Designing a helical minibinder against an Hpt domain

A protein surface that mixes aromatic rings with arginines and lysines poses a problem of balance. The rings offer nonpolar surface to bury, while the positive groups beside them must keep their water or find new partners. An Hpt domain-containing protein from Eubacteriales presented such a site to an 81-residue helical minibinder. Every structure and outcome described here was computed from models of the interface, and none was measured.

Target sequence: MSLYKFYRAIDGDFEAACRRFYNENMLQKFLIRFLDEPCCAELNDALGRHDRDAAIKAVHTLTGQARSFGFIRLEKKSAALLQALRGNRDEEITELRYEVTAEYIGIVQAIRSLASELGIFM

Starting binder sequence: MISEEEAKELVDSLSNEELNEVIDRLDEIEETEEGKEYKERYDKAYEEFEKDPDYEEDLSSELLAFIGFAVAMLIRERRSQ

Predicted complex (target, then binder):
Amino acid sequence: MSLYKFYRAIDGDFEAACRRFYNENMLQKFLIRFLDEPCCAELNDALGRHDRDAAIKAVHTLTGQARSFGFIRLEKKSAALLQALRGNRDEEITELRYEVTAEYIGIVQAIRSLASELGIFM
Amino acid sequence: MISEEEAKELVDSLSNEELNEVIDRLDEIEETEEGKEYKERYDKAYEEFEKDPDYEEDLSSELLAFIGFAVAMLIRERRSQ
Repeated sequence: MSLYKFYRAIDGDFEAACRRFYNENMLQKFLIRFLDEPCCAELNDALGRHDRDAAIKAVHTLTGQARSFGFIRLEKKSAALLQALRGNRDEEITELRYEVTAEYIGIVQAIRSLASELGIFM
Repeated sequence: MISEEEAKELVDSLSNEELNEVIDRLDEIEETEEGKEYKERYDKAYEEFEKDPDYEEDLSSELLAFIGFAVAMLIRERRSQ
């Protein structure tokens, strides 16, 4: 029930995530670990210092994580940002950076709400 | 390498608290020689799945094998205490 509500809130693919993580219990545990993943912070740090190679690495990792977890909107936005970075398309990079960050923050807040409902303290 | 069926039995037998302990200790288990092999296999399956969604079952199977190994290792540790 709680996982289903979480995936509806973020418009994600619950059934695919369950298949990839074996079952709901396993998926729940790895969702909590996602809060500790540094790739979005690393992406923004790299973009702030204009380190394109570091930004590409971070957003590539974020895209793969988003795909595995079924974060459909984050995957699409981060994949587009990855392509914009590889093509050095500055206007797209600026726009997509905000979209990726906003989607990421929304997912993190939803995971924190899920953890609270389950009695997990962070 | 443990079998997929052995890994399923091990993971499915755990209480929620026991599974939490296994998950909390994955970083430690990844540093062992055998744990590194399981982690490398999972990472490779992850890379293949990223390129081709037909590798979804391989990804799931390698995660299960890694977690199953972690369970087996911790059970052995407790019995030797």

In the starting model, the binder's first helix lay against the target's loop residue Y22, and its second ran along K29, F30 and R33. Its third reached the target's G64 and R67, while its fourth covered R19, R20, F21, M26 and F30. Each trial changed the running best and was compared with it.

The first trial was E50D/S60F. Binder E50, in the third helix, had a backbone hydrogen bond with target R67, and S60, in the fourth, bonded to the backbone of target R19 and lay against R20. Predicted affinity worsened, and the starting design stayed. No reliable pose emerged, so neither the shorter acid nor the bulky ring could be singled out.

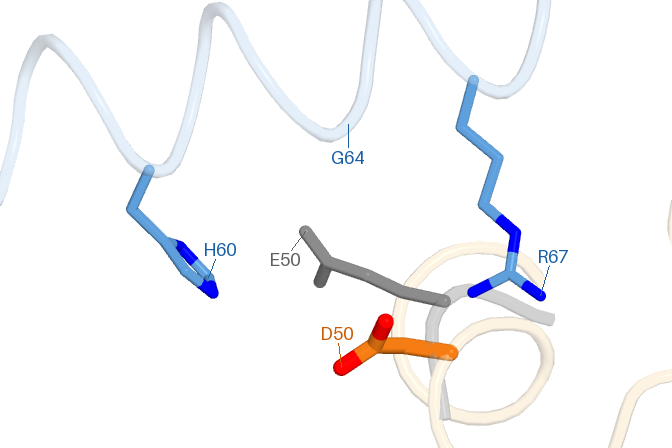
E50D overlaid on the earlier pose near target H60, G64 and R67, with the old side chain gray, the new one orange and target residues blue. These views use one predicted model apiece and draw its polar contacts as dashes; the text goes by what most predictions agree on, which may be fewer bonds.

Next came L63F, at a fourth-helix leucine that rested on target F21 and F30. The change was predicted to help binding greatly, and it became the running best. Phenylalanine kept both neighbours and also reached target M26, probably because its broader ring filled this nonpolar patch more completely. Elsewhere, binder N16 gained a hydrogen bond to target N25, while some contacts with target R19, K29 and R33 were lost.

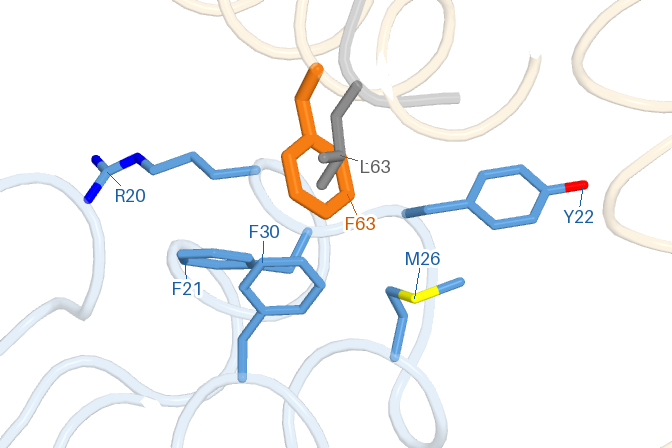
L63F among target R20, F21, Y22, M26 and F30.

N20M replaced a second-helix asparagine that hydrogen-bonded to target K29. The variant's modelled grip was looser than before, and it was set aside. The binder shifted its pose, leaving the methionine just grazing target R112. Losing a good hydrogen-bond acceptor for the lysine may have unsettled the original arrangement.

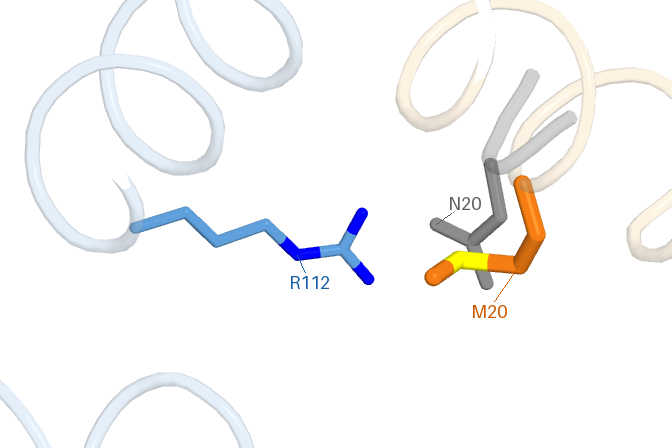
N20M near target R112, with the old binder overlaid on the new pose.

E50K reversed the charge of a glutamate that now only brushed target H60, G64 and R67. In the prediction, this binder underperformed the running best and was dropped. The lysine lay against R67, bringing like charges together, and binder N16 lost its bond to target N25. Repulsion was a plausible cause.

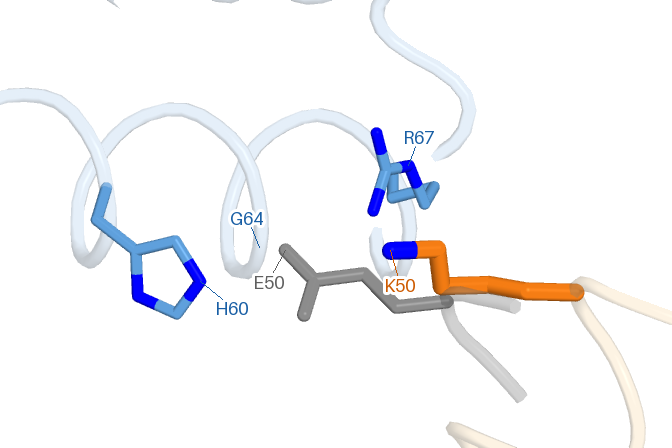
E50K beside target H60, G64 and R67.

E50A cut the same lightly engaged glutamate down to a methyl group. The modelled variant seemed no different as a binder and was not kept. The alanine's backbone hydrogen-bonded to target R67, and binder Y46 gained packing against target Q65. The acid had apparently contributed little, despite the arginine nearby.

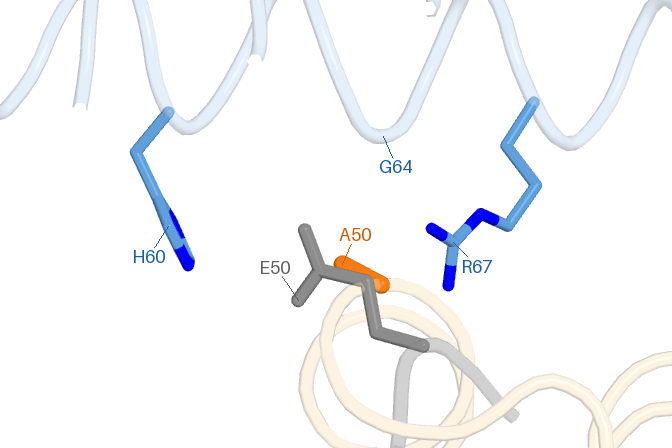
E50A with target H60, G64 and R67.

F49R/E56F altered a third-helix phenylalanine lying against target R20 and R67, and a fourth-helix glutamate that formed salt bridges with target R19 and R20. The pair was computed to be strongly destabilizing for binding and was discarded. The model could not place the binder with confidence. Adding a positive charge among arginines and removing their acidic partner were both possible causes.

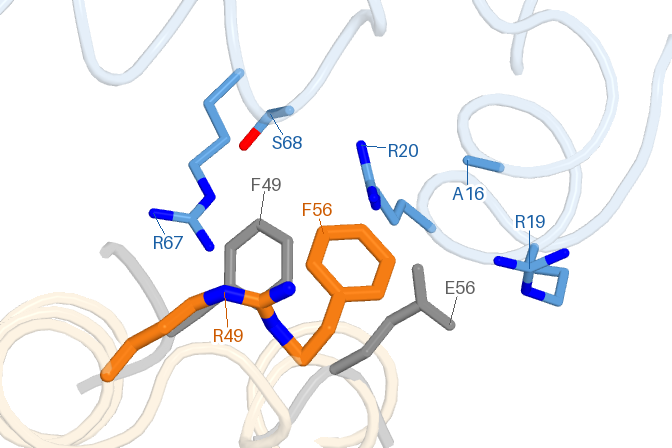
F49R/E56F overlaid on the earlier pose, with target A16, R19, R20, R67 and S68.

L26F/E50W put aromatic rings in place of a second-helix leucine, which sat against target F30 and R33, and the glutamate near target R67. Predicted affinity fell sharply, and the running best stood. With no trustworthy pose, crowding at either position remained only a guess.

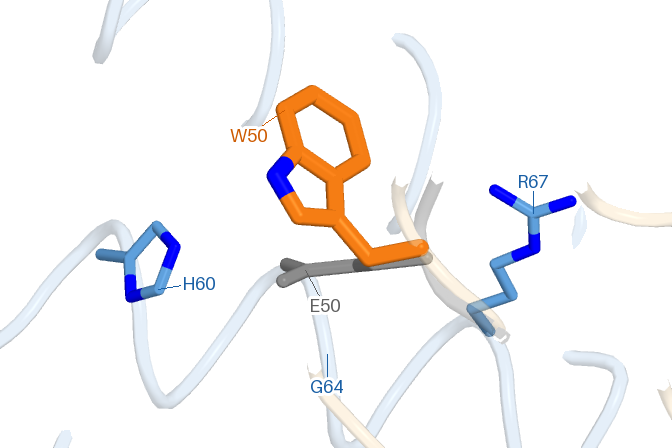
E50W overlaid on the earlier pose beside target H60, G64 and R67.

L26A shortened that same leucine, the neighbour of target F30 and R33. The change was predicted to hurt binding badly and was not carried forward. Alanine no longer reached F30 and scarcely met R33, which suggested that the leucine's branched end supplied important nonpolar contact.

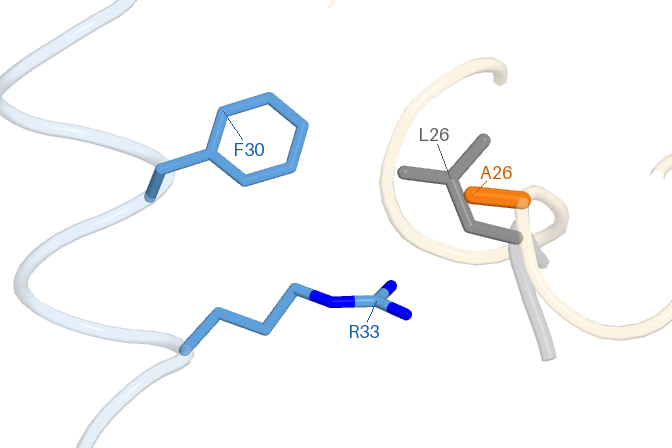
L26A facing target F30 and R33.

N20D exchanged the asparagine bonded to target K29 for an acid of nearly the same shape. The modelled grip was no tighter or looser than before, so asparagine stayed. Aspartate formed a salt bridge with the lysine, but its attraction may have been offset by the cost of shedding water. Taken with N20M, this suggested that a short polar partner suited K29, whether charged or not.

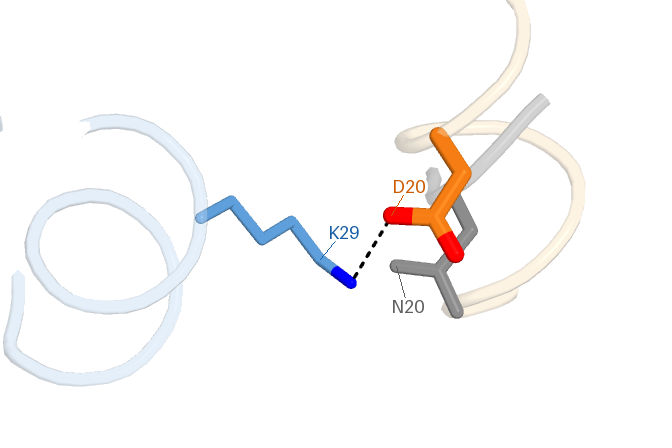
N20D next to target K29.

L26Q returned to the leucine on target F30 and R33 with a polar side chain of similar size. This binder was predicted to fall far short of the running best and was set aside. Glutamine still lay against both residues, so the contacts alone did not explain the loss. An amide was probably costly to bury there; together with L26A, the result implied a need for both reach and nonpolar character.

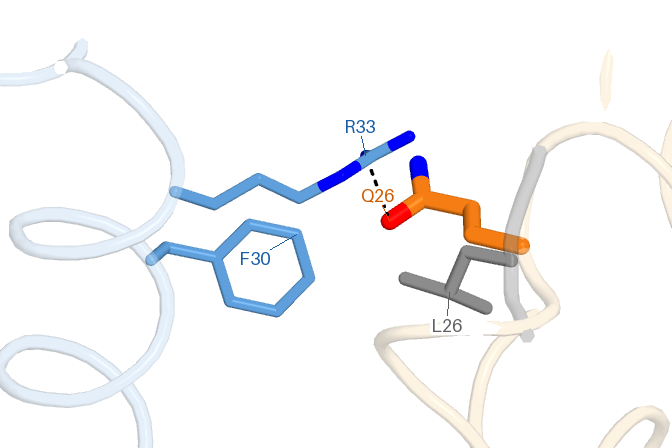
L26Q alongside target F30 and R33.

V11S/F49L changed a first-helix valine touching target Y22 and the phenylalanine against target R20 and R67. The modelled variant appeared to be a much weaker binder and was not retained. Its placement was uncertain. Serine offered the tyrosine less nonpolar surface, and leucine lacked a flat face for the arginines, but the trial could not separate these effects.

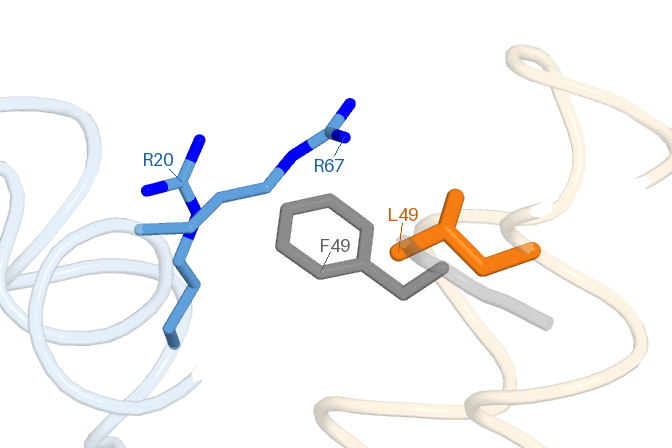
F49L overlaid on the earlier pose near target R20 and R67.

P53V/E56W replaced a fourth-helix proline at the fringe of target R67 and the glutamate paired with target R19 and R20. The computed effect on binding was heavily destabilizing, and the running best was unchanged. No dependable pose was found. As in F49R/E56F, the acid facing the arginines was gone, although removing proline might also have disturbed the binder's backbone.

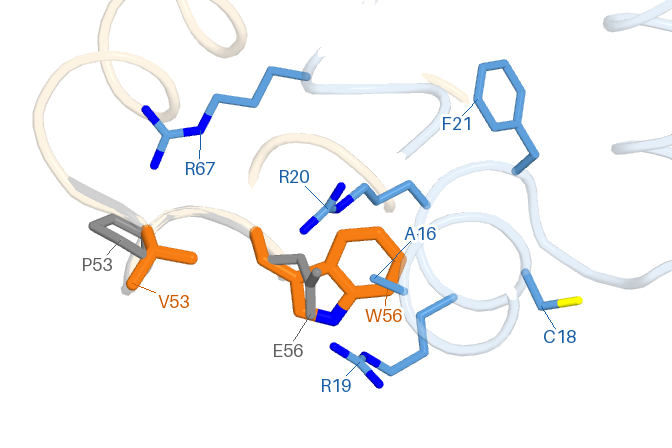
P53V/E56W overlaid on the earlier pose, with target A16, C18, R19, R20, F21 and R67.

E50A/P53R changed the glutamate and the proline that each lightly touched target R67. Predicted affinity was maintained, and neither change was adopted. The alanine again made a backbone bond to R67, and binder D12 gained packing on target Y22. The new arginine lay against the like-charged R67 but also formed a salt bridge with target E75, so repulsion and attraction may have roughly cancelled.

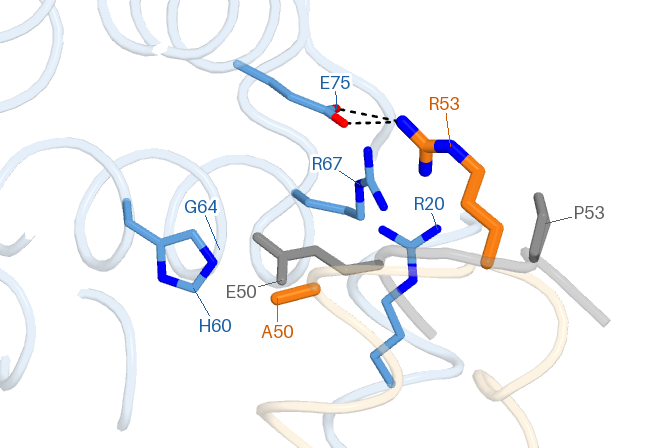
E50A/P53R amid target R20, H60, G64, R67 and E75.

N16S shortened a second-helix asparagine that hydrogen-bonded to target N25 and K29. The change was predicted to harm binding severely and was discarded. Serine kept hydrogen bonding with K29 but not with N25. The longer amide, able both to donate and to accept, was probably better suited to bridging them.

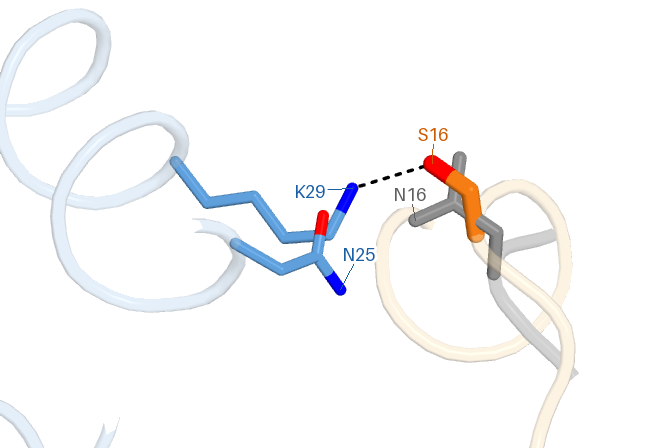
N16S with target N25 and K29.

Y46K/E50L changed two third-helix residues. The tyrosine had lain on target G64 and bonded to the backbone of G64 and Q65, while the glutamate only skimmed target H60, G64 and R67. The modelled grip was far tighter than before, and this variant became the running best. The lysine merely grazed target S68, but the leucine settled against target T63, G64 and R67, with a backbone bond to R67. Binder E47 and L59 also gained packing on target H60 and R20, respectively. Leucine plausibly covered the surface left open by the glycine, though removing tyrosine may have let the helix sit better, and neither change was tried alone.

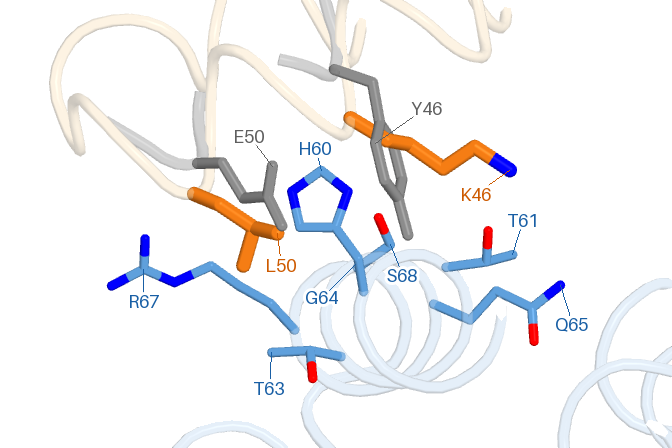
Y46K/E50L near target H60, T61, T63, G64, Q65, R67 and S68.

E47S/S60V replaced the third-helix glutamate now resting on target H60 and the fourth-helix serine bonded to the backbone of target R19. This binder was predicted to outbind the running best, and both changes were kept. S47 had little contact with H60, while V60 gave up the hydrogen bond and lay against target R20. A compact nonpolar group may have suited the arginine's hydrocarbon stem, but the contribution of each change remained unresolved.

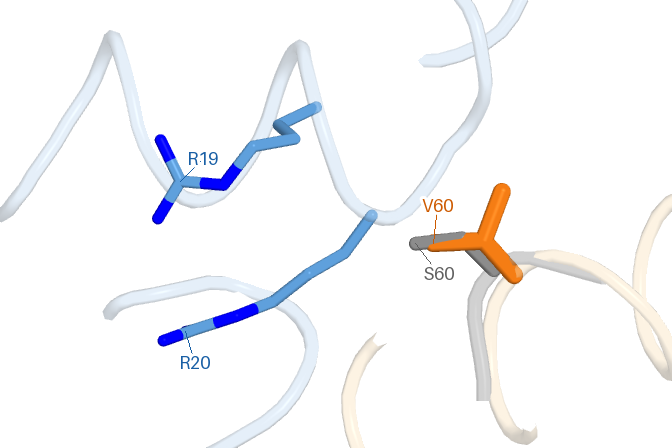
S60V beside target R19 and R20.

That variant was the best overall, carrying Y46K/E47S/E50L/S60V/L63F. It had a confidently modelled interface and was predicted to bind far better than the starting design.

Final binder sequence: MISEEEAKELVDSLSNEELNEVIDRLDEIEETEEGKEYKERYDKAKSEFLKDPDYEEDLVSEFLAFIGFAVAMLIRERRSQ

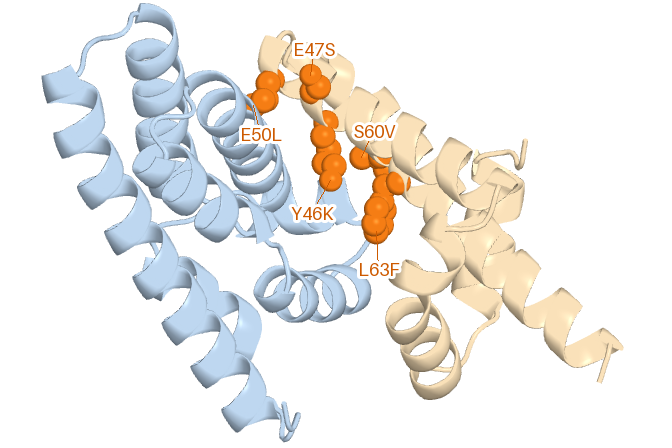
The whole final complex, with the target pale blue, the binder pale orange and side chains that differ from the start shown as orange spheres.

For this target, the predictions favored a nonpolar centre with well-matched polar partners around it. Single changes gave the clearest evidence: an aromatic ring at binder position 63 against target F21, M26 and F30, leucine at 26 against F30 and R33, an amide at 16 spanning N25 and K29, and a short amide or acid at 20 for K29. Paired changes supported, less directly, leucine at binder position 50 over target G64, valine at 60 against R20, and keeping binder F49 and E56 among the arginines. The final model also set binder K8, V11, D12 and L64 around target Y22, and binder D27 and E30 in salt bridges with R33, though none of these was varied alone.

The predictions argued against shrinking binder position 26 or making it polar, shortening 16, placing methionine at 20, or setting an uncompensated positive charge beside target R67. Large rings at binder positions 26, 50, 56 and 60 appeared only in paired changes that fared worse, so they warranted caution. Added bulk was favored where it met nonpolar surface that the earlier side chain had left uncovered.